Side-chain changes in a minibinder against a UvrD-helicase domain-containing protein

The target is a bacterial UvrD-helicase domain-containing protein.

Target sequence: MMRVDRWVPSDNLKLEPNALLAATETERNLTLTAGPGAGKTEILAQRADFLLRTGTCRYPKRILAISFKVDASHNLKARVRKRGGPELAARLDSHTFHAFGKRIIDRFRLALTGRDALDADYSVGQARVQGQSITFQEMVPLAVTILETSVLARNAIRQTYSHVFLDEFQDCTKEQYALIKACFLDSGAKLVAVGDTKQRIMGWAGRSKASSRPMRRISTRKR

Starting binder sequence: MTKEAKDLLKEYAKKYNLSDDEIEDFLLESIKLLIENPNIDVDKDEELVKKHHKEFSFLKMPYKDFFKLFKVFKKSYLKEGEKNKPKN

The predicted pose of the binder on its target:
Amino acid sequence: MMRVDRWVPSDNLKLEPNALLAATETERNLTLTAGPGAGKTEILAQRADFLLRTGTCRYPKRILAISFKVDASHNLKARVRKRGGPELAARLDSHTFHAFGKRIIDRFRLALTGRDALDADYSVGQARVQGQSITFQEMVPLAVTILETSVLARNAIRQTYSHVFLDEFQDCTKEQYALIKACFLDSGAKLVAVGDTKQRIMGWAGRSKASSRPMRRISTRKR
Amino acid sequence: MTKEAKDLLKEYAKKYNLSDDEIEDFLLESIKLLIENPNIDVDKDEELVKKHHKEFSFLKMPYKDFFKLFKVFKKSYLKEGEKNKPKN
Repeated sequence: MMRVDRWVPSDNLKLEPNALLAATETERNLTLTAGPGAGKTEILAQRADFLLRTGTCRYPKRILAISFKVDASHNLKARVRKRGGPELAARLDSHTFHAFGKRIIDRFRLALTGRDALDADYSVGQARVQGQSITFQEMVPLAVTILETSVLARNAIRQTYSHVFLDEFQDCTKEQYALIKACFLDSGAKLVAVGDTKQRIMGWAGRSKASSRPMRRISTRKR
Repeated sequence: MTKEAKDLLKEYAKKYNLSDDEIEDFLLESIKLLIENPNIDVDKDEELVKKHHKEFSFLKMPYKDFFKLFKVFKKSYLKEGEKNKPKN
């Protein structure tokens, strides 16, 4: 395990000073403003490498990354694999919001009761059919219901992830924000939110008993 | 899903070495596209299907195979929706 003060960006890359600060922050939640072409995927990949190689994200904890687009989700994991190798990349769980919500439902399906209960072979379809199908629009709200009503589900997620990357957070819907809050409010997880222009992570991070310091704001520019 | 869709998806998952996550991403994003474009005609709205394929370039699936898979999936999705409609 590498000491924090000995870590350098992988592959001999040079990060501009604010990107280096974003990659190496250990104590505070972050908001990161990264304009087009500013290399946010690289910054997040270097941060994942830093967290995992230094043990700041301590084994067996993992990093969760949530993106809006499937190609962004894949590109981040691919970049982490390129920079840190397959063993480090295996500790990054990179998903879209909807895919993450679906995983919560699939893993904790038995926490849904009454009219929300779902069969083991349920599907996502055009209409709600009790037990058998849910609509695409219901996935995130049902995941939120699970996390809000099941201490077991909430604890399992919080025991799995110590660090969270949120991409394009300015585009987050009310339901998607509720999912992140249900997962990580009061959890002690350290979050980086790219594009949190409404400061929604900042707001609840300041109210969380698990947060020891105020959120840090970092801006990066295209080189 | 129909048997046709399940069989083709299983075939292409093996052919292109797709992970369970990649398969689920394709299914969920395909449902999203169909919801956003309820009148899509896959044979006439080529720009939409090509854009969808481009979002999945990491699968390394040629457009021909992607188009076939999406077309079969759309057919399956619509058939499932017909089963849930009230009778006229």

Binding has not been measured; all structures and outcomes described here come from computational prediction.

The first mutant changes binder Leu28 to Lys. In the starting design, which is the initial reference, this helix 2 leucine rests against target Ala99 and Met139. Relative to the reference, the mutant is predicted to bind far worse. It has no reliably modelled position on the target, perhaps because a charge is poorly tolerated at this nonpolar patch.

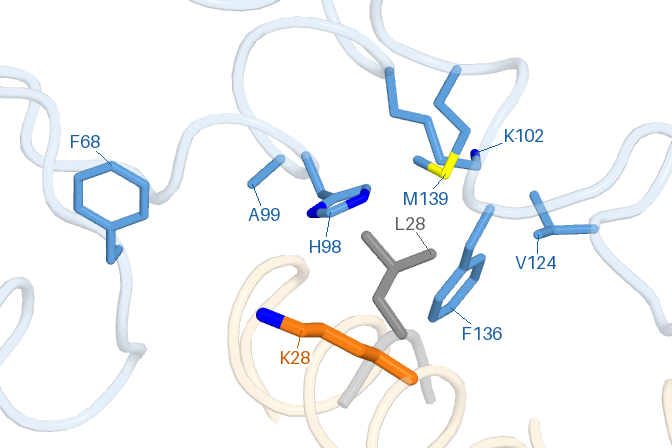
Binder Leu28 to Lys, with the old side chain in gray, the new one in orange and target residues, including Ala99, Phe136 and Met139, in blue. The close-ups each come from a single predicted structure, whose polar contacts are dashed; a bond that most other predictions lack is treated as absent in the text.

Changing binder Glu24 to Ser removes a helix 2 carboxylate that pairs with target Lys102 but lies near the like-charged target Asp106. The predicted result is a large loss of binding relative to the reference. Serine makes no lasting contact and may be too short to engage the lysine.

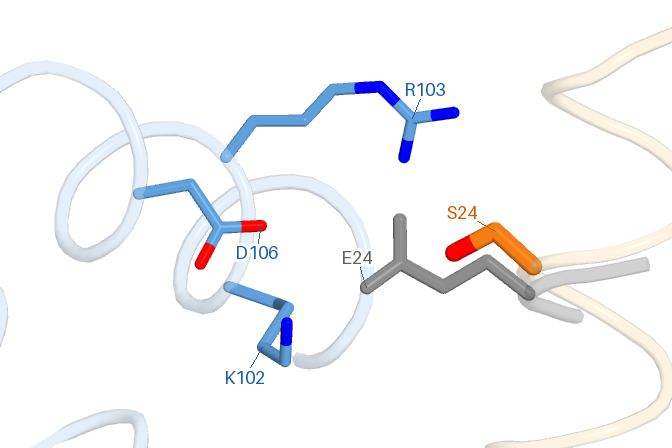
Binder Glu24 to Ser, beside target Lys102, Arg103 and Asp106.

Binder Glu24 to Gln replaces the same salt-bridging group with a neutral amide. This mutant is expected to bind less strongly than the reference. Glutamine only grazes target Ala99, Lys102, Arg103 and Asp106, so it appears to give up the salt bridge without a firm contact in return.

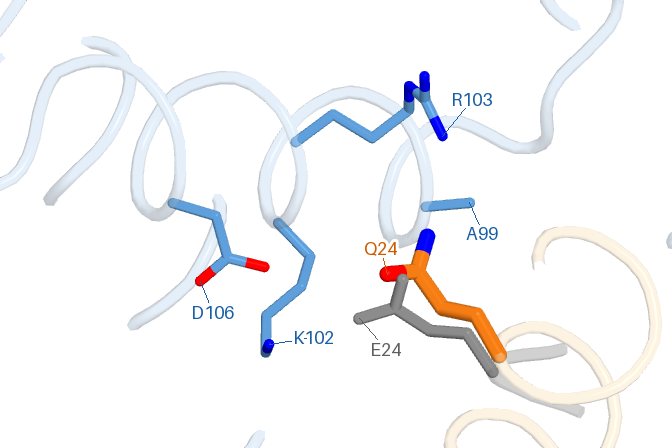
Binder Glu24 to Gln, with target Ala99, Lys102, Arg103 and Asp106.

Binder Glu82 to Phe alters a loop residue that has no stable partner on the target. Relative to the reference, the mutant is predicted to bind better, and it becomes the new reference. Phe82 lies against target Lys102 and Val124, and forms a backbone-to-backbone hydrogen bond with the valine. The binder shifts, bringing its Leu28 onto target Phe136 and rearranging hydrogen bonds at target Gly125 and Gln126. The ring plausibly anchors the loop by covering nonpolar surface.

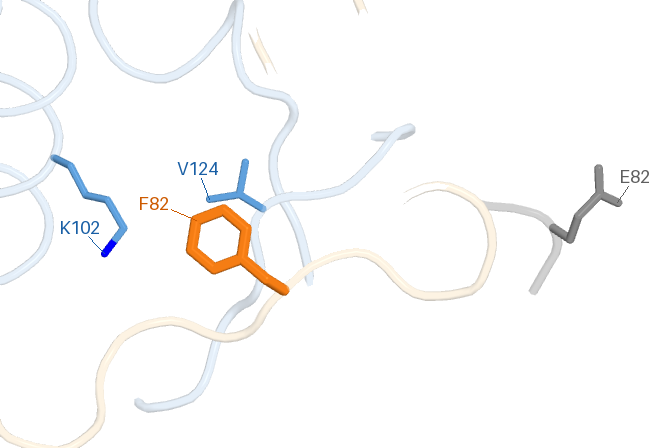
Binder Glu82 to Phe near target Lys102 and Val124, with the earlier binder superimposed on the new pose.

Binder Gly81 to Leu adds a side chain where the loop skims target Val124 and Gly125. The computed result is a loss of binding against the reference. Leucine finds no steady partner, the pose moves, and binder Tyr77 loses its hold on target Gly125. The loop may need the small size or flexibility of glycine.

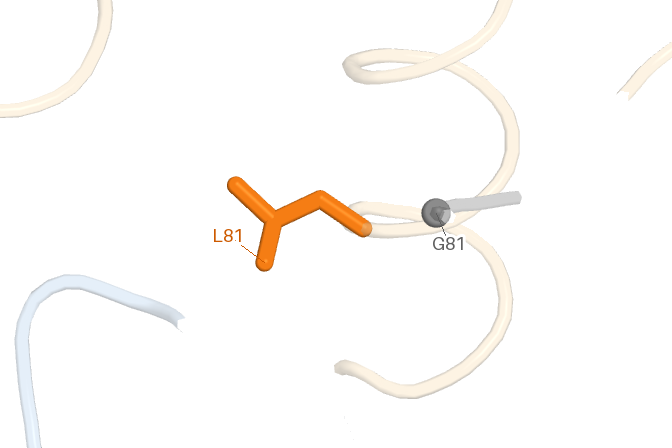
Binder Gly81 to Leu, with the earlier binder superimposed on the new pose.

Binder Gly81 to Glu places a charge at the same lightly touching position. The mutant is predicted to bind less strongly than the reference. Glutamate only brushes target Gly125 and Gln126, the pose again shifts, and binder Ile35 leaves target Phe136 and Gln137. Losses with two such different side chains suggest that glycine itself matters.

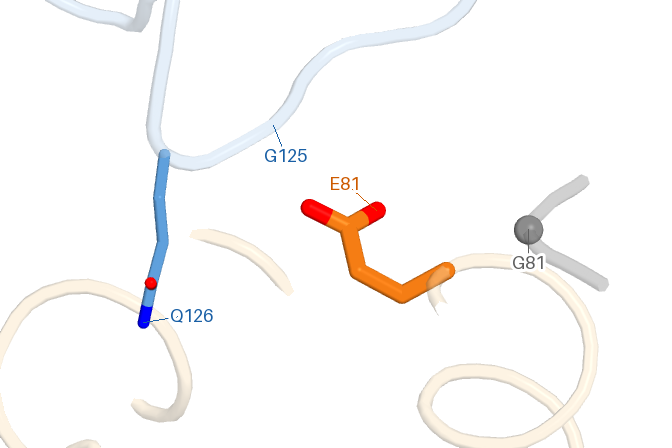
Binder Gly81 to Glu near target Gly125 and Gln126, with the earlier binder superimposed on the new pose.

The next mutant combines binder Phe58 to His and Tyr77 to Met. Phe58, in helix 3, covers target Val70, Asp71 and His74; Tyr77, in helix 4, lies on target Gly125 and Gln126 and hydrogen-bonds to the glycine backbone. Relative to the reference, the mutant is expected to bind far worse. His58 retains only target His74, and Met77 scarcely reaches the target loop. Reduced packing at both sites is a likely cause, though their shares cannot be separated.

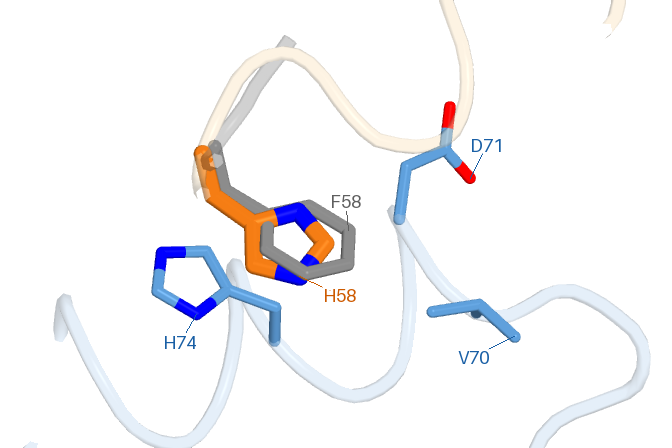
Binder Phe58 to His, with target Val70, Asp71 and His74.

Binder Glu22 to Ile changes a helix 2 residue in marginal contact with target His74. Predicted binding is about level with the reference, and the change is not kept. Isoleucine makes no persistent contact, consistent with a position at the edge of the interface.

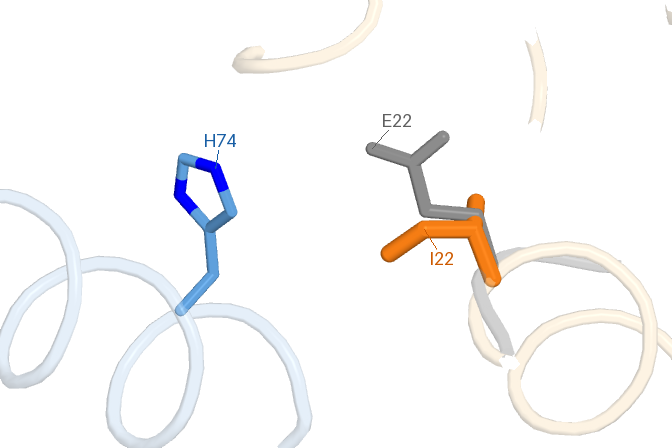
Binder Glu22 to Ile, beside target His74.

Binder Phe58 to Asn is paired with Leu78 to His. The phenylalanine sits on target Val70, Asp71 and His74, while the leucine has a backbone hydrogen bond to target Gln126. This mutant is predicted to bind less strongly than the reference. Asn58 touches target His74 and hydrogen-bonds to target Asn75, and His78 only skims the glutamine. The new polar bond may not repay the lost contacts, but neither change is tested alone.

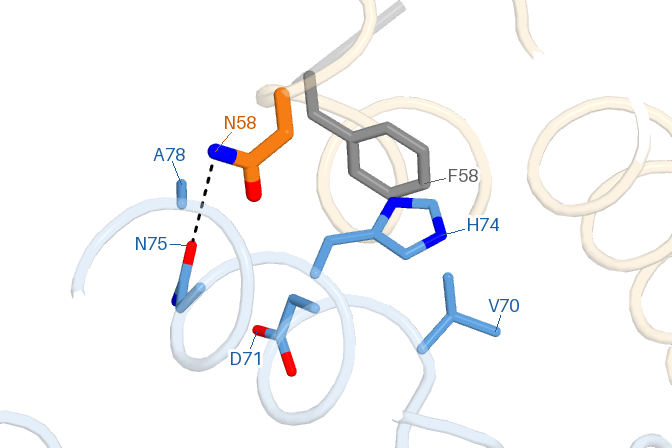
Binder Phe58 to Asn, with target Val70, Asp71, His74 and Asn75.

Binder Leu28 to Met alters a side chain now surrounded by target Ala99, Lys102, Phe136 and Met139. Relative to the reference, the mutant is computed to bind worse. Methionine keeps these partners except the alanine, suggesting that the site rewards the branched shape of leucine as well as its nonpolar character.

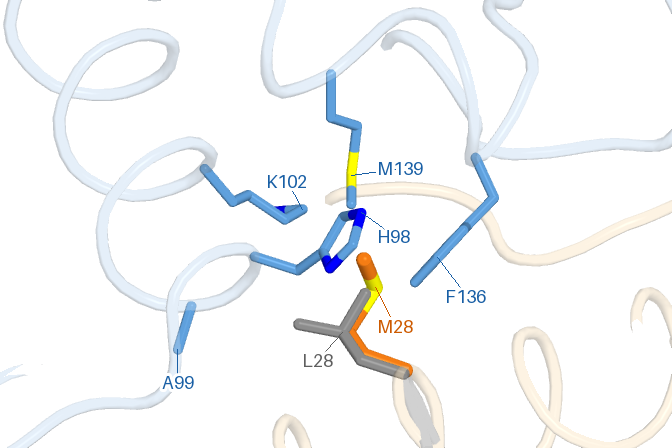
Binder Leu28 to Met, among target Ala99, Lys102, Phe136 and Met139.

Binder Leu28 to Phe together with Phe58 to Asp changes both the occupant of that site and the ring over target Val70, Asp71 and His74. The modelled result is a loss of binding relative to the reference. Phe28 keeps the leucine's partners and adds target His98, whereas Asp58 holds only target His74, through packing and a hydrogen bond. Lost cover at binder position 58 could explain this, although a poor fit of Phe28 is not excluded.

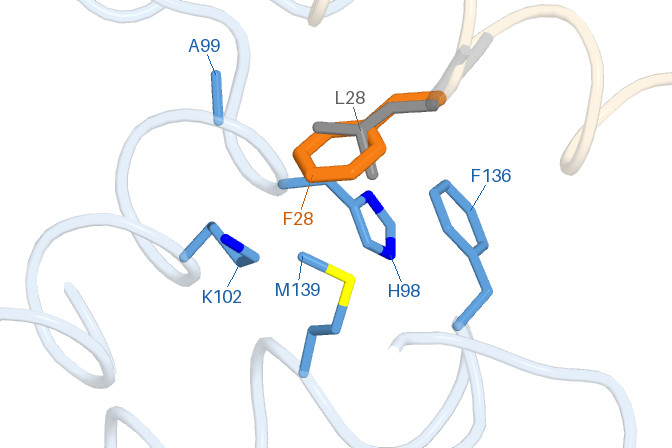
Binder Leu28 to Phe, among target His98, Ala99, Lys102, Phe136 and Met139.

Binder Leu28 to Glu puts a carboxylate where leucine meets target Ala99, Lys102, Phe136 and Met139. The mutant is expected to bind much less strongly than the reference. Glutamate contacts target His98 and Lys102 and abandons the nonpolar partners. Taken with the lysine mutant, this implies that neither charge suits the site.

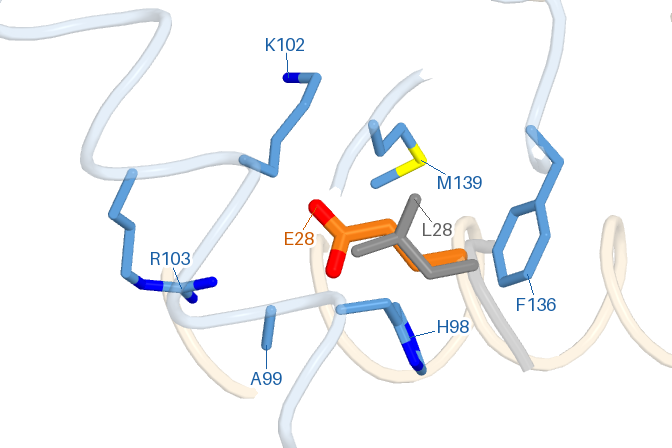
Binder Leu28 to Glu, with target His98, Ala99, Lys102, Phe136 and Met139.

Binder Glu24 to Leu replaces the acid that pairs with target Lys102 and sits close to target Asp106. Relative to the reference, the mutant is predicted to bind better, and the change is carried forward alongside Phe82. Leu24 presses against the lysine, and binder Leu28 gains contact with target His98. Like serine and glutamine, leucine removes the likely repulsion from the aspartate, but it alone substitutes firm packing for the salt bridge, presumably along the lysine's hydrocarbon stem.

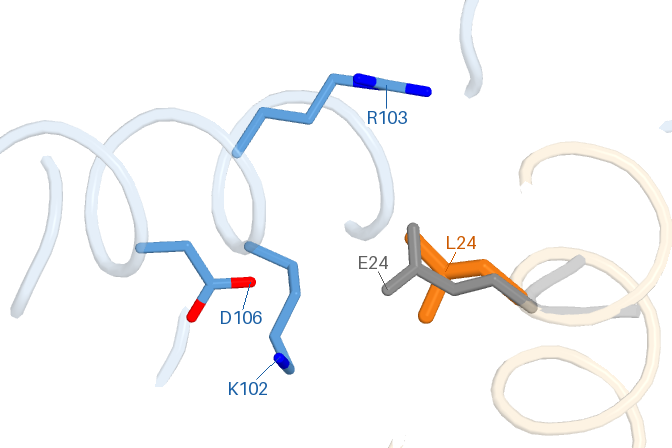
Binder Glu24 to Leu, beside target Lys102, Arg103 and Asp106.

Binder Glu22 to Met comes with Asn84 to Tyr. Glu22 now has no stable contact, and Asn84, in the loop, hydrogen-bonds to target Lys102. The predicted result is a gain in binding, and both changes enter the reference. Met22 lightly touches target His74, and Tyr84 makes a backbone hydrogen bond to the lysine. Binder Leu24 also reaches target Ala99, and binder Pro86 meets target Arg103. The gain may reflect this closer seating, but it cannot be assigned to either change.

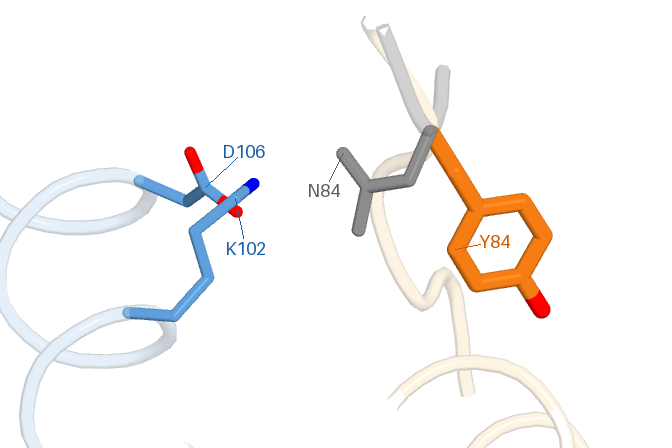
Binder Asn84 to Tyr, with target Lys102 and Asp106.

Binder Lys83 to Tyr replaces a loop residue that lies against target Asp121 and Ser123 and forms a salt bridge with the aspartate. The mutant is predicted to bind less strongly than the reference. Tyrosine still touches the aspartate but cannot pair with its charge; binder Phe82 also leaves target Lys102, and binder Lys85 loses its hydrogen bond to the backbone of target Ala120. The salt bridge likely helps to position this stretch of loop.

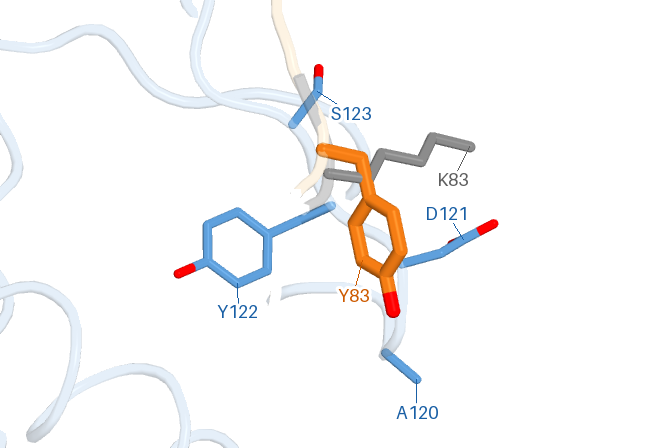
Binder Lys83 to Tyr, with target Ala120, Asp121, Tyr122 and Ser123.

The best design carries Glu22 to Met, Glu24 to Leu, Glu82 to Phe and Asn84 to Tyr. It is predicted to bind far better than the starting design, and its interface is modelled with confidence.

Final binder sequence: MTKEAKDLLKEYAKKYNLSDDMILDFLLESIKLLIENPNIDVDKDEELVKKHHKEFSFLKMPYKDFFKLFKVFKKSYLKEGFKYKPKN

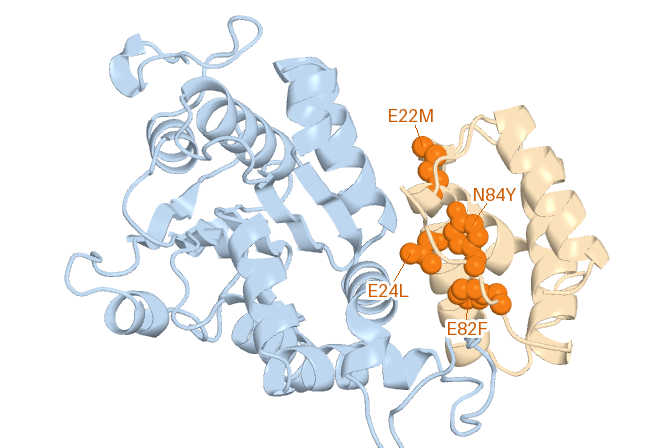
The final complex, with the target in pale blue, the binder in pale orange and side chains that differ from the start as orange spheres.

The predictions favor a nonpolar face on binder helix 2, with Leu28 against target His98, Ala99, Phe136 and Met139, and Leu24 against target Ala99 and Lys102. Untested contacts flank these: binder Ile31, Lys32 and Ile35 lie on target Phe136, and binder Asp21 pairs with target Arg103. Aromatic side chains appear preferable at binder position 58, over target Val70, Asp71 and His74, and possibly at binder position 77, over target Gly125 and Gln126, although that evidence comes only from double mutants.

In the binder loop, the predictions favor glycine at 81, phenylalanine at 82 to cover target Lys102 and Val124, and lysine at 83 to pair with target Asp121. Binder Met22 and Tyr84 are supported only together. The binder changes to avoid are a charge or methionine at 28, serine or glutamine at 24, a larger residue at 81, and loss of the salt bridge at 83.